Side-chain swaps in a nanobody modelled against a bacterial glutaredoxin

The starting design was a nanobody (VHH) that sat across a strand of a bacterial glutaredoxin and the neighbouring helices, using all three complementarity-determining regions (CDRs). Every structure and outcome described here was predicted by a model, and none came from experiment.

Target sequence: MKKFTIYTTNVCPYCVRAKALFDRKGFAYDELNAEDAKIREEMLAKSGGMRTVPQIFLGHIHIGGCDELYALEKDGKLDGMVEG

Starting nanobody: QVQLVETGGGLVQPGGSLRLSCTASGFTFDDLSENWVRQAPGKGLEWLSSINQEVNLILYADSVKGRFTISRDNAKNTLYLQMNSLQPDDTAVYFCAKGTGIMTVRTMNYWGQGTQVTVSS

Backbone model:
Amino acid sequence: MKKFTIYTTNVCPYCVRAKALFDRKGFAYDELNAEDAKIREEMLAKSGGMRTVPQIFLGHIHIGGCDELYALEKDGKLDGMVEG
Amino acid sequence: QVQLVETGGGLVQPGGSLRLSCTASGFTFDDLSENWVRQAPGKGLEWLSSINQEVNLILYADSVKGRFTISRDNAKNTLYLQMNSLQPDDTAVYFCAKGTGIMTVRTMNYWGQGTQVTVSS
């Protein structure tokens, strides 16, 4: 079962919404707070320069933000990706 | 030295079909997504489809869903795009790309040279 990584900030409604999906689905995740400069630099490098939060990864695969995560769920893809 | 090489482009009439191939070499082991992307004349890059076998994922852009099929042959290390019901606005240079991203061109680390597809009567 693969694990998500989500980059967040302290005040981030879309981050809360993304984590709510993880919690509802029972998906494991690590949260990294991009207010720390080293974590922000990591997020930028892994996302190809995206400065917004959330940034969501499954293993090394870049999912995108909250909208992309919810689109994958609506299309029925997330369970297979996690089990994959 | 990694390389991606596309083949199979050409001229086809509207309604026709083409199958593109992308042969990868120099990759020892990777979990990267494999992707098809196109660039129509005078336009930007458009992501079309992704496959990642590690996470059991196949995705299509709405513009090609139902007409295009991504697949791969692991023994030949070759990615395919079967394109059916082609229309003039499918005319573009088609690239294969490998990277960590899906649904985007942003994190594509490796690109082929592209192959021209022209749909014209």

Residues are numbered sequentially along each chain, not by an antibody scheme. In CDR1, D31 met target H60. CDR2 ran from target K2 across M81 to the helical residues L72 and K77. CDR3 made a main-chain hydrogen bond with target H62 in the strand and spread its side chains over target S47, M50, H60, I63, E68 and L72. At each step, a script swapped nanobody residues in the best design so far, termed the incumbent. Swaps were carried forward only where stated.

Step 1. I58→E + G101→Y changed a CDR2 residue whose backbone hydrogen-bonded to target K77 and a CDR3 glycine that grazed target H62. When the pair was tried, predicted binding dropped. The variant could not be placed reliably. A ring may have been too bulky for the glycine's site, but its effect could not be separated from that of the new charge.

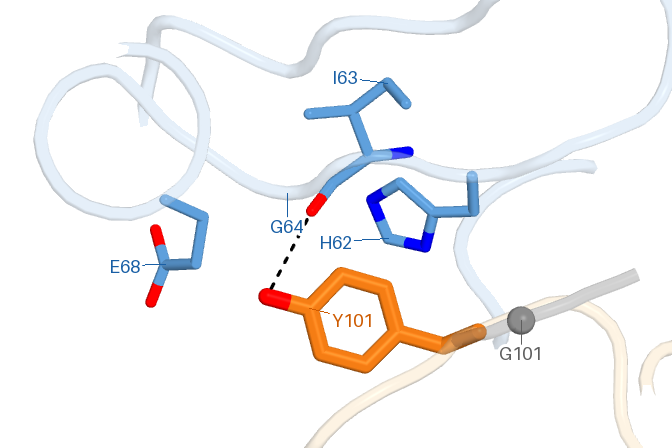
G101→Y is shown near target H62, I63, G64 and E68, with the old side chain in gray, the new one in orange and target residues in blue. Here and below, any dashes link polar atoms that lie close in one sampled model; the text follows the consensus of the predictions, so the two can differ.

Step 2. N52→D + T100→L + T107→P altered CDR2 at a faint contact with target I61, and CDR3 where T100 met target H60 and H62 and T107 rested on target S47. For this combination, computed binding went down sharply. No dependable pose emerged. Proline removes a backbone NH and may have distorted CDR3, although either other swap could have contributed.

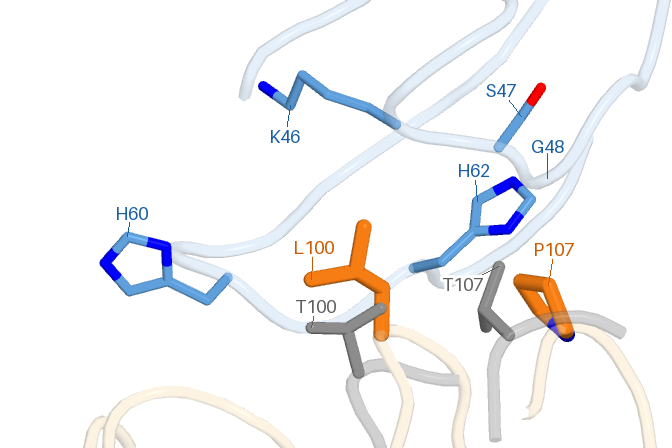
T100→L and T107→P are shown with target S47, H60 and H62.

Step 3. G101→S put a small polar side chain on the glycine bordering target H62. In the incumbent, it seemed unfavorable to predicted binding. The model found no settled arrangement. Since even serine was costly, the position probably had very little room or needed a backbone conformation most accessible to glycine.

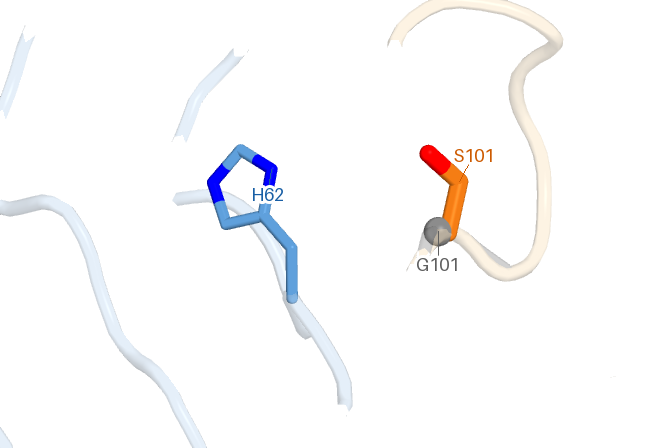
G101→S is shown beside target H62.

Step 4. L57→M replaced the CDR2 leucine lying against target K77 and M81. Modelled binding after the swap was about the same, and leucine was retained. Methionine kept the contact with target M81 but not with K77, which suggested that a flexible nonpolar chain could do much of the leucine's job.

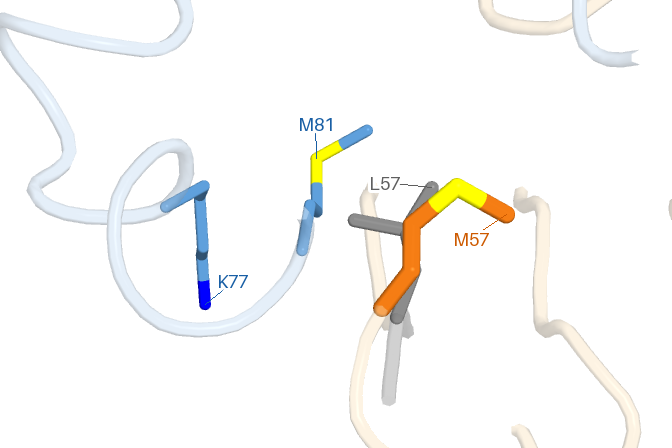
L57→M is shown with target K77 and M81.

Step 5. L59→E introduced an acid where CDR2 leaned on target L72 and K77. With this swap, binding to the target fell, according to the model. No trustworthy contacts could be read. Glutamate can pair with lysine, but any such benefit was probably outweighed by losing nonpolar cover of target L72 and partly burying a charge.

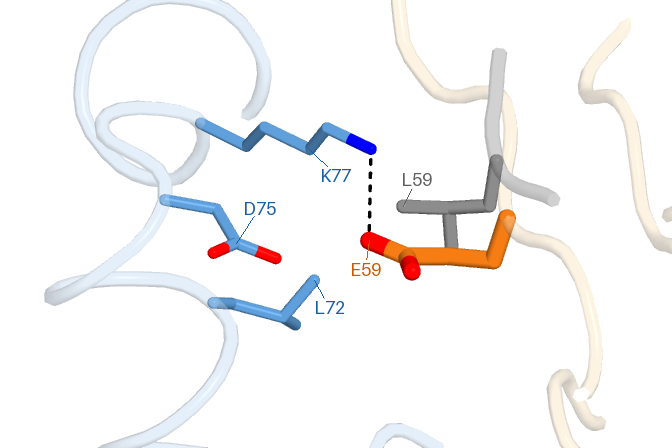
L59→E is shown with target L72, D75 and K77.

Step 6. E54→T + I102→M replaced the CDR2 glutamate salt-bridged to target K2 and the CDR3 isoleucine resting on target I63. For this pair, predicted binding went down. The pose was uncertain, leaving the cause open. Threonine may have suited CDR2 poorly, or methionine may have fitted the target strand less well than branched isoleucine.

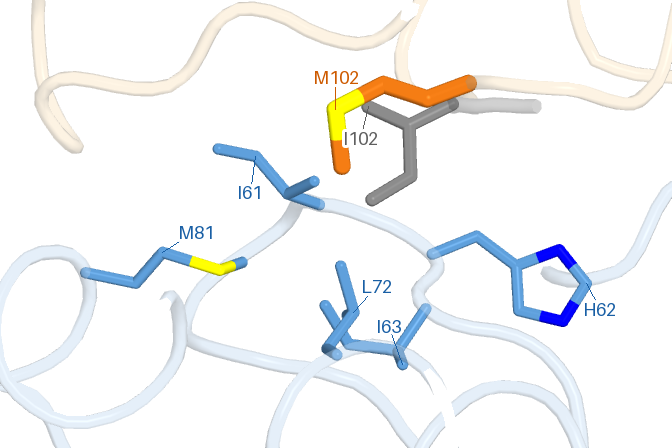
I102→M is shown among target I61, I63, L72 and M81.

Step 7. E54→S alone exchanged the salt-bridge partner of target K2 for a short, neutral residue. The swap appeared favorable to modelled binding, and the variant became the incumbent. S54 only brushed target K2 and G84, while nanobody V55 gained a contact with target I61. Exposed salt bridges often contribute little, and the smaller residue may have let CDR2 settle onto nonpolar surface.

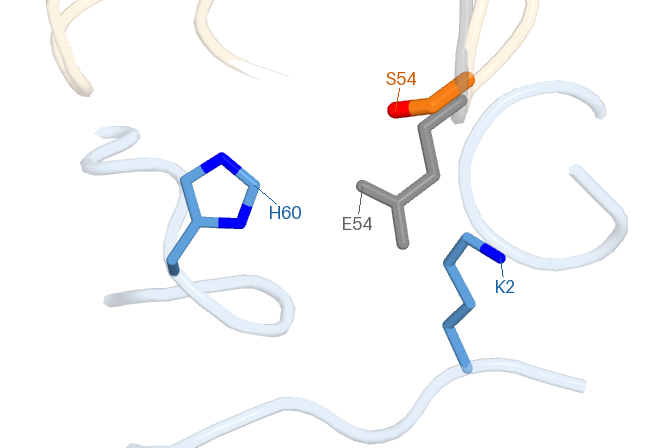
E54→S is shown with target K2 and H60.

Step 8. T100→I + M103→P + T107→E changed CDR3 at its contacts with target H60 and H62, target E68 and L72, and target S47, respectively. Predicted binding after these swaps was far weaker. No reliable complex was obtained. Proline could have bent the loop and glutamate could have brought an unpaired charge, but no swap was isolated.

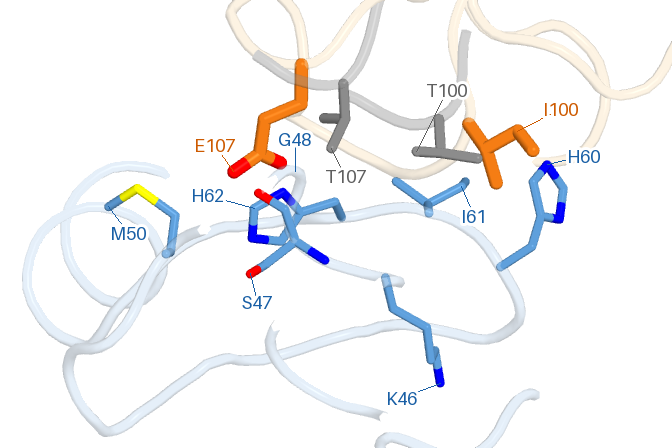
T107→E and T100→I are shown near target S47, H60 and H62, with the variant laid onto the earlier design's pose.

Step 9. D31→S + M103→L replaced the CDR1 aspartate that lay against and hydrogen-bonded to target H60, and the methionine spanning target E68 and L72. When the two were tried, computed binding rose, and both were carried forward. S31 retained hydrogen bonding to target H60, and L103 touched only target E68. Nanobody T104 gained target H62 as I102 left target I63. A small CDR3 shift may have helped, though these mixed changes did not clearly explain the gain.

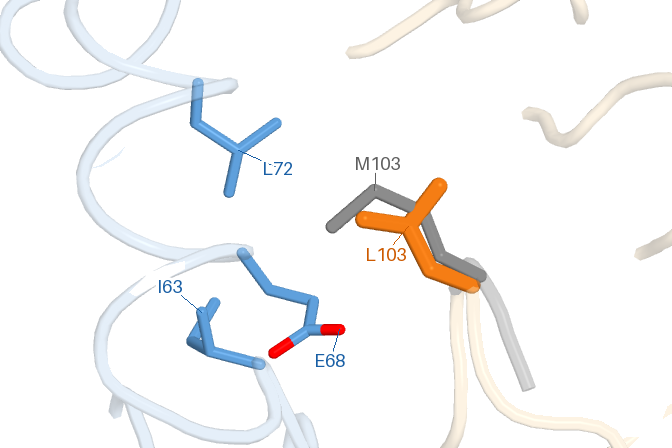
M103→L is shown with target I63, E68 and L72.

Step 10. N52→L + T104→Q changed the asparagine at the edge of target I61 and the CDR3 threonine now resting on target H62. Here, modelled binding went down steeply. The nanobody had no well-defined placement. Glutamine may have been too long for the threonine's site, or leucine the wrong shape for CDR2.

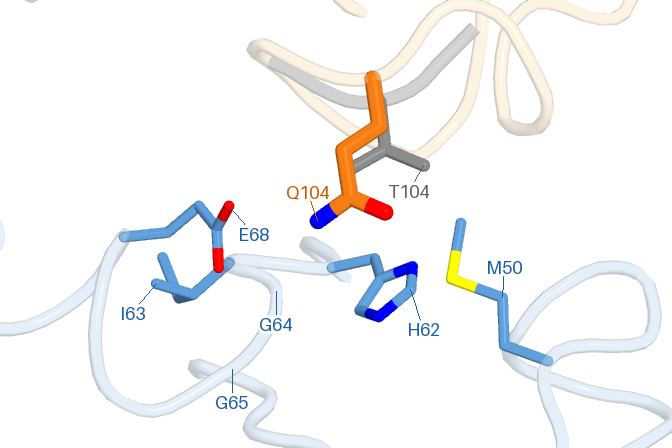
T104→Q is shown with target M50, H62, G64 and E68.

Step 11. T100→H + I102→V altered two residues along the target strand, the first touching target H60 and H62 and the second target I61. Together they seemed strongly unfavorable to predicted binding. No convincing pose remained. Valine offered less nonpolar surface, and a new histidine might have crowded the two target histidines, but neither explanation was tested separately.

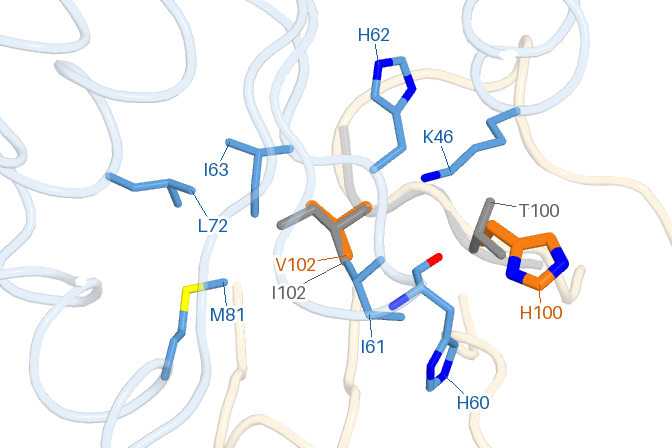
T100→H and I102→V are shown with target H60, I61, H62 and I63.

Step 12. R106→W placed an aromatic side chain where a CDR3 arginine lay on target M50. Computed binding after the swap was much weaker. Its contacts could not be assigned with confidence. Although tryptophan often packs well against methionine, its broad, rigid ring probably did not fit beside this target loop.

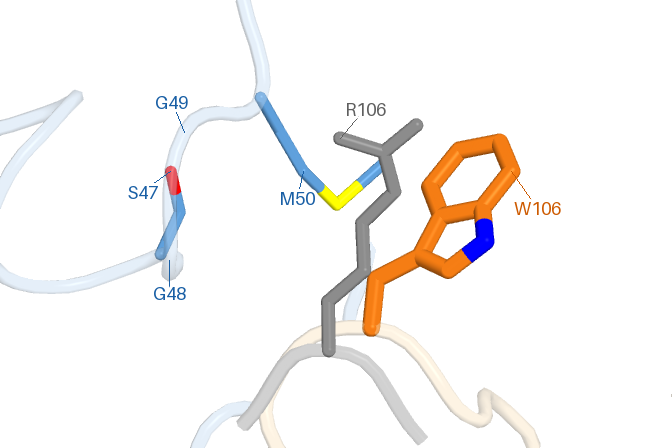
R106→W is shown with target S47, G48, G49 and M50.

Step 13. G101→Y, now on its own, replaced the glycine that skimmed target H62. On this attempt, binding dropped heavily in the model. The complex was poorly defined. Taken with the serine of step 3, the result suggested that this point in the loop accommodated neither small nor large side chains.

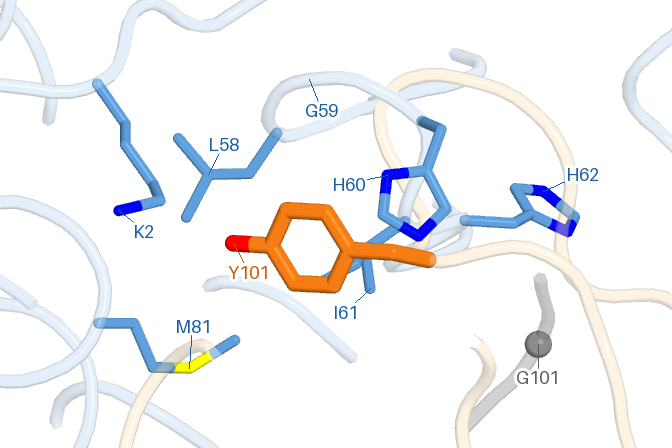
G101→Y is shown near target H60, I61 and H62, with the variant laid onto the earlier design's pose.

Step 14. L103→M + R106→N restored methionine where leucine touched target E68 and shortened the residue on target M50. For this pair, predicted binding went up, and the variant became the incumbent. M103 regained target L72, while N106 lay against target G48 and M50 and hydrogen-bonded to the G48 backbone. Nanobody I102 added a main-chain hydrogen bond with target H62 and contacts with target I63 and L72, although L59 lost target K77. A short amide plausibly suited the loop's exposed backbone while methionine reached farther along the helix, but their shares of the gain were unresolved.

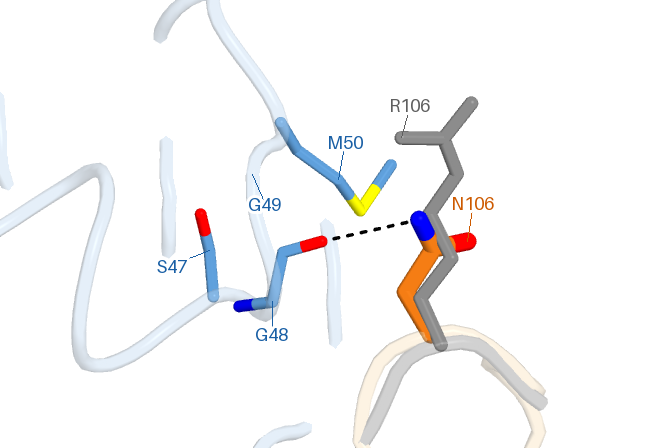
R106→N is shown with target S47, G48, G49 and M50.

Step 15. S31→D + N52→H + T100→I involved every CDR. By then S31 had no persistent contact, N52 scarcely reached target I61, and T100 still met target H60 and H62. The set appeared favorable to computed binding and was carried forward. D31 lay against and hydrogen-bonded to target H60, H52 rested on target I61, and nanobody L59 recovered target K77. I100 kept the threonine's contacts and added packing against target H62. Fuller coverage of the strand probably helped, though no single swap could be credited.

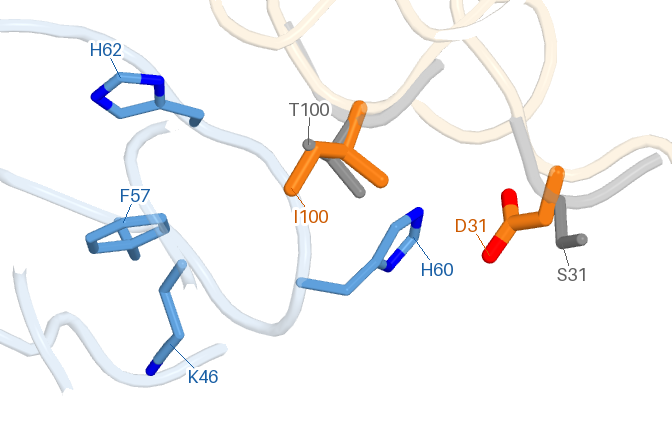
T100→I and S31→D are shown with target K46, F57, H60 and H62.

Step 16. M103→P alone replaced the methionine lying across target E68 and L72. Modelled binding afterwards was far weaker. No credible pose was found. Proline probably both removed the reach to the target helix and constrained CDR3, which could also have accounted for much of the loss in step 8.

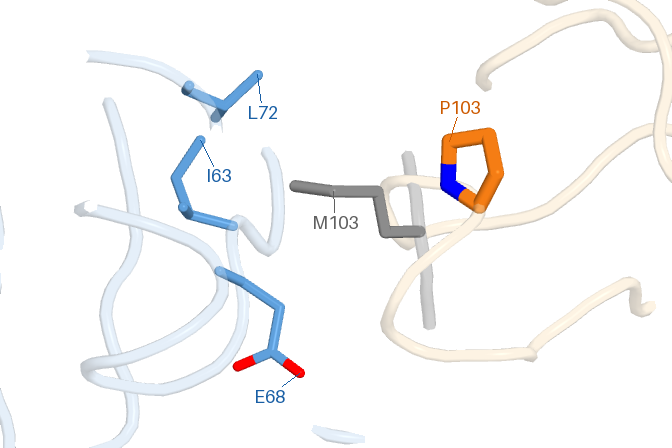
M103→P is shown with target I63, E68 and L72.

Step 17. L57→N + G101→S put polar residues in place of the leucine on target K77 and M81 and the glycine beside target H62. When these were tried, predicted binding fell sharply. The placement was unreliable. Serine had already been costly alone, and asparagine may have added to the loss by removing nonpolar contact with target M81.

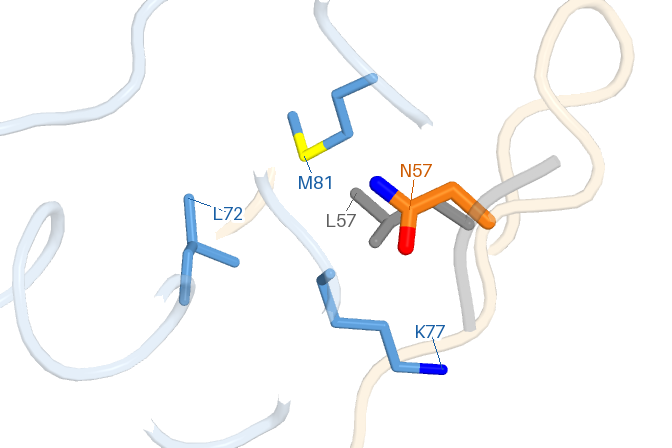
L57→N is shown with target L72, K77 and M81.

Step 18. H52→N + S54→K + I100→T reverted the residues covering target I61 and target H60 and H62, and put lysine where serine just reached target G84. For this set, computed binding went down. Neither N52 nor K54 held a lasting contact, and T100 kept its main-chain bond to target H62 but no longer packed against it. Nanobody V55 lost target K2, I61 and M81. Repulsion between the new lysine and target K2 may have lifted CDR2, although the reversions could also have been responsible.

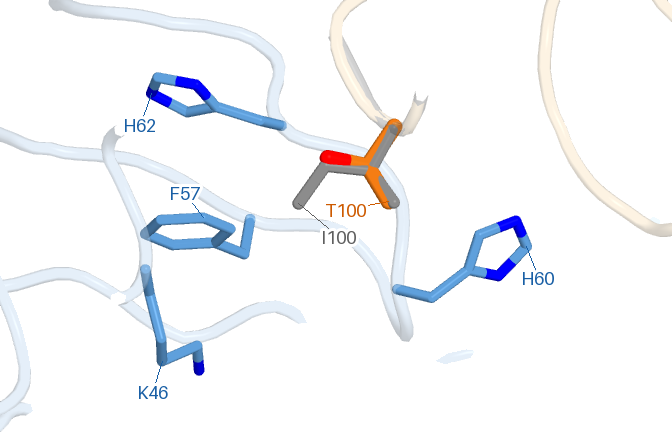
I100→T is shown with target K46, F57, H60 and H62.

Step 19. M103→D + T107→L replaced the methionine on target E68 and L72 and a threonine that touched target S47 and H62, hydrogen-bonding to the latter. In the incumbent, the pair seemed highly unfavorable to predicted binding. The model gave no dependable structure. Aspartate may have been repelled by target E68, and leucine lacked the threonine's hydroxyl, so either could have caused the loss.

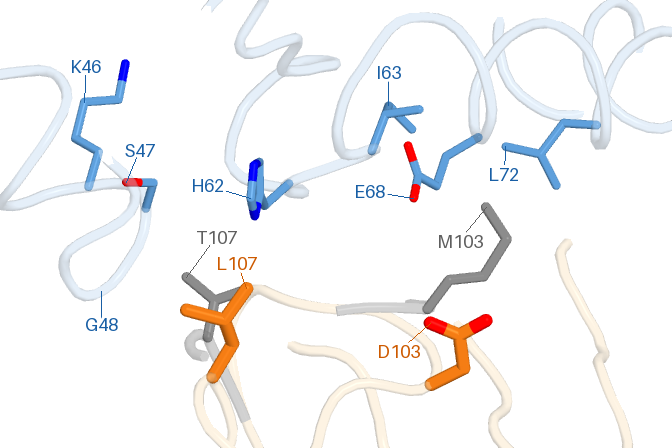
T107→L and M103→D are shown with target S47, H62, E68 and L72.

The best design overall was the one formed in step 15. It differed from the start by N52→H + E54→S + T100→I + R106→N, since positions 31 and 103 had returned to their original residues. Its predicted binding was far better than that of the starting design, and its interface was modelled with confidence.

Final nanobody: QVQLVETGGGLVQPGGSLRLSCTASGFTFDDLSENWVRQAPGKGLEWLSSIHQSVNLILYADSVKGRFTISRDNAKNTLYLQMNSLQPDDTAVYFCAKGIGIMTVNTMNYWGQGTQVTVSS

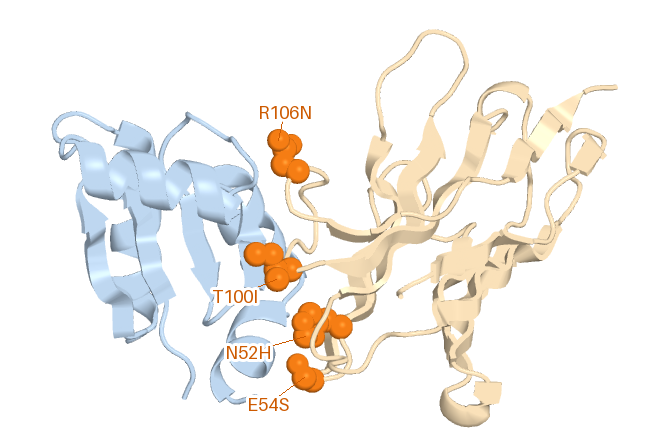
The whole final complex is shown with the target in pale blue, the nanobody in pale orange and the side chains that differ from the start as orange spheres.

Overall, the predictions favored a CDR3 that paired with the backbone of target H62, through I100 and I102, and covered the surrounding surface with nonpolar side chains. I100 lay on target H60 and H62, I102 on target I61, I63 and L72, and the long, flexible M103 on target E68 and L72, with glycine kept at 101. Farther along, compact polar residues were preferred: T104 against target M50 and H62, N106 bonded to the backbone of target G48, and T107 bonded to target H62.

In CDR2, the predictions favored H52, V55, L57 and L59 over the largely nonpolar patch formed by target I61, L72, M81 and the stem of K77, with methionine tolerated at 57. A small serine at 54 was preferred to the salt-bridging glutamate. At the rim, nanobody D31 held target H60, the I58 backbone bonded to target K77, and framework K65 formed a salt bridge with target D75.

The clearest things to avoid in the nanobody, each predicted to weaken binding on its own, were serine or tyrosine at 101, glutamate at 59, proline at 103 and tryptophan at 106. Replacements for I102, T104 and T107, along with lysine at 54, asparagine at 57 and aspartate at 103, were disfavored only in combinations, so the case against them was less certain.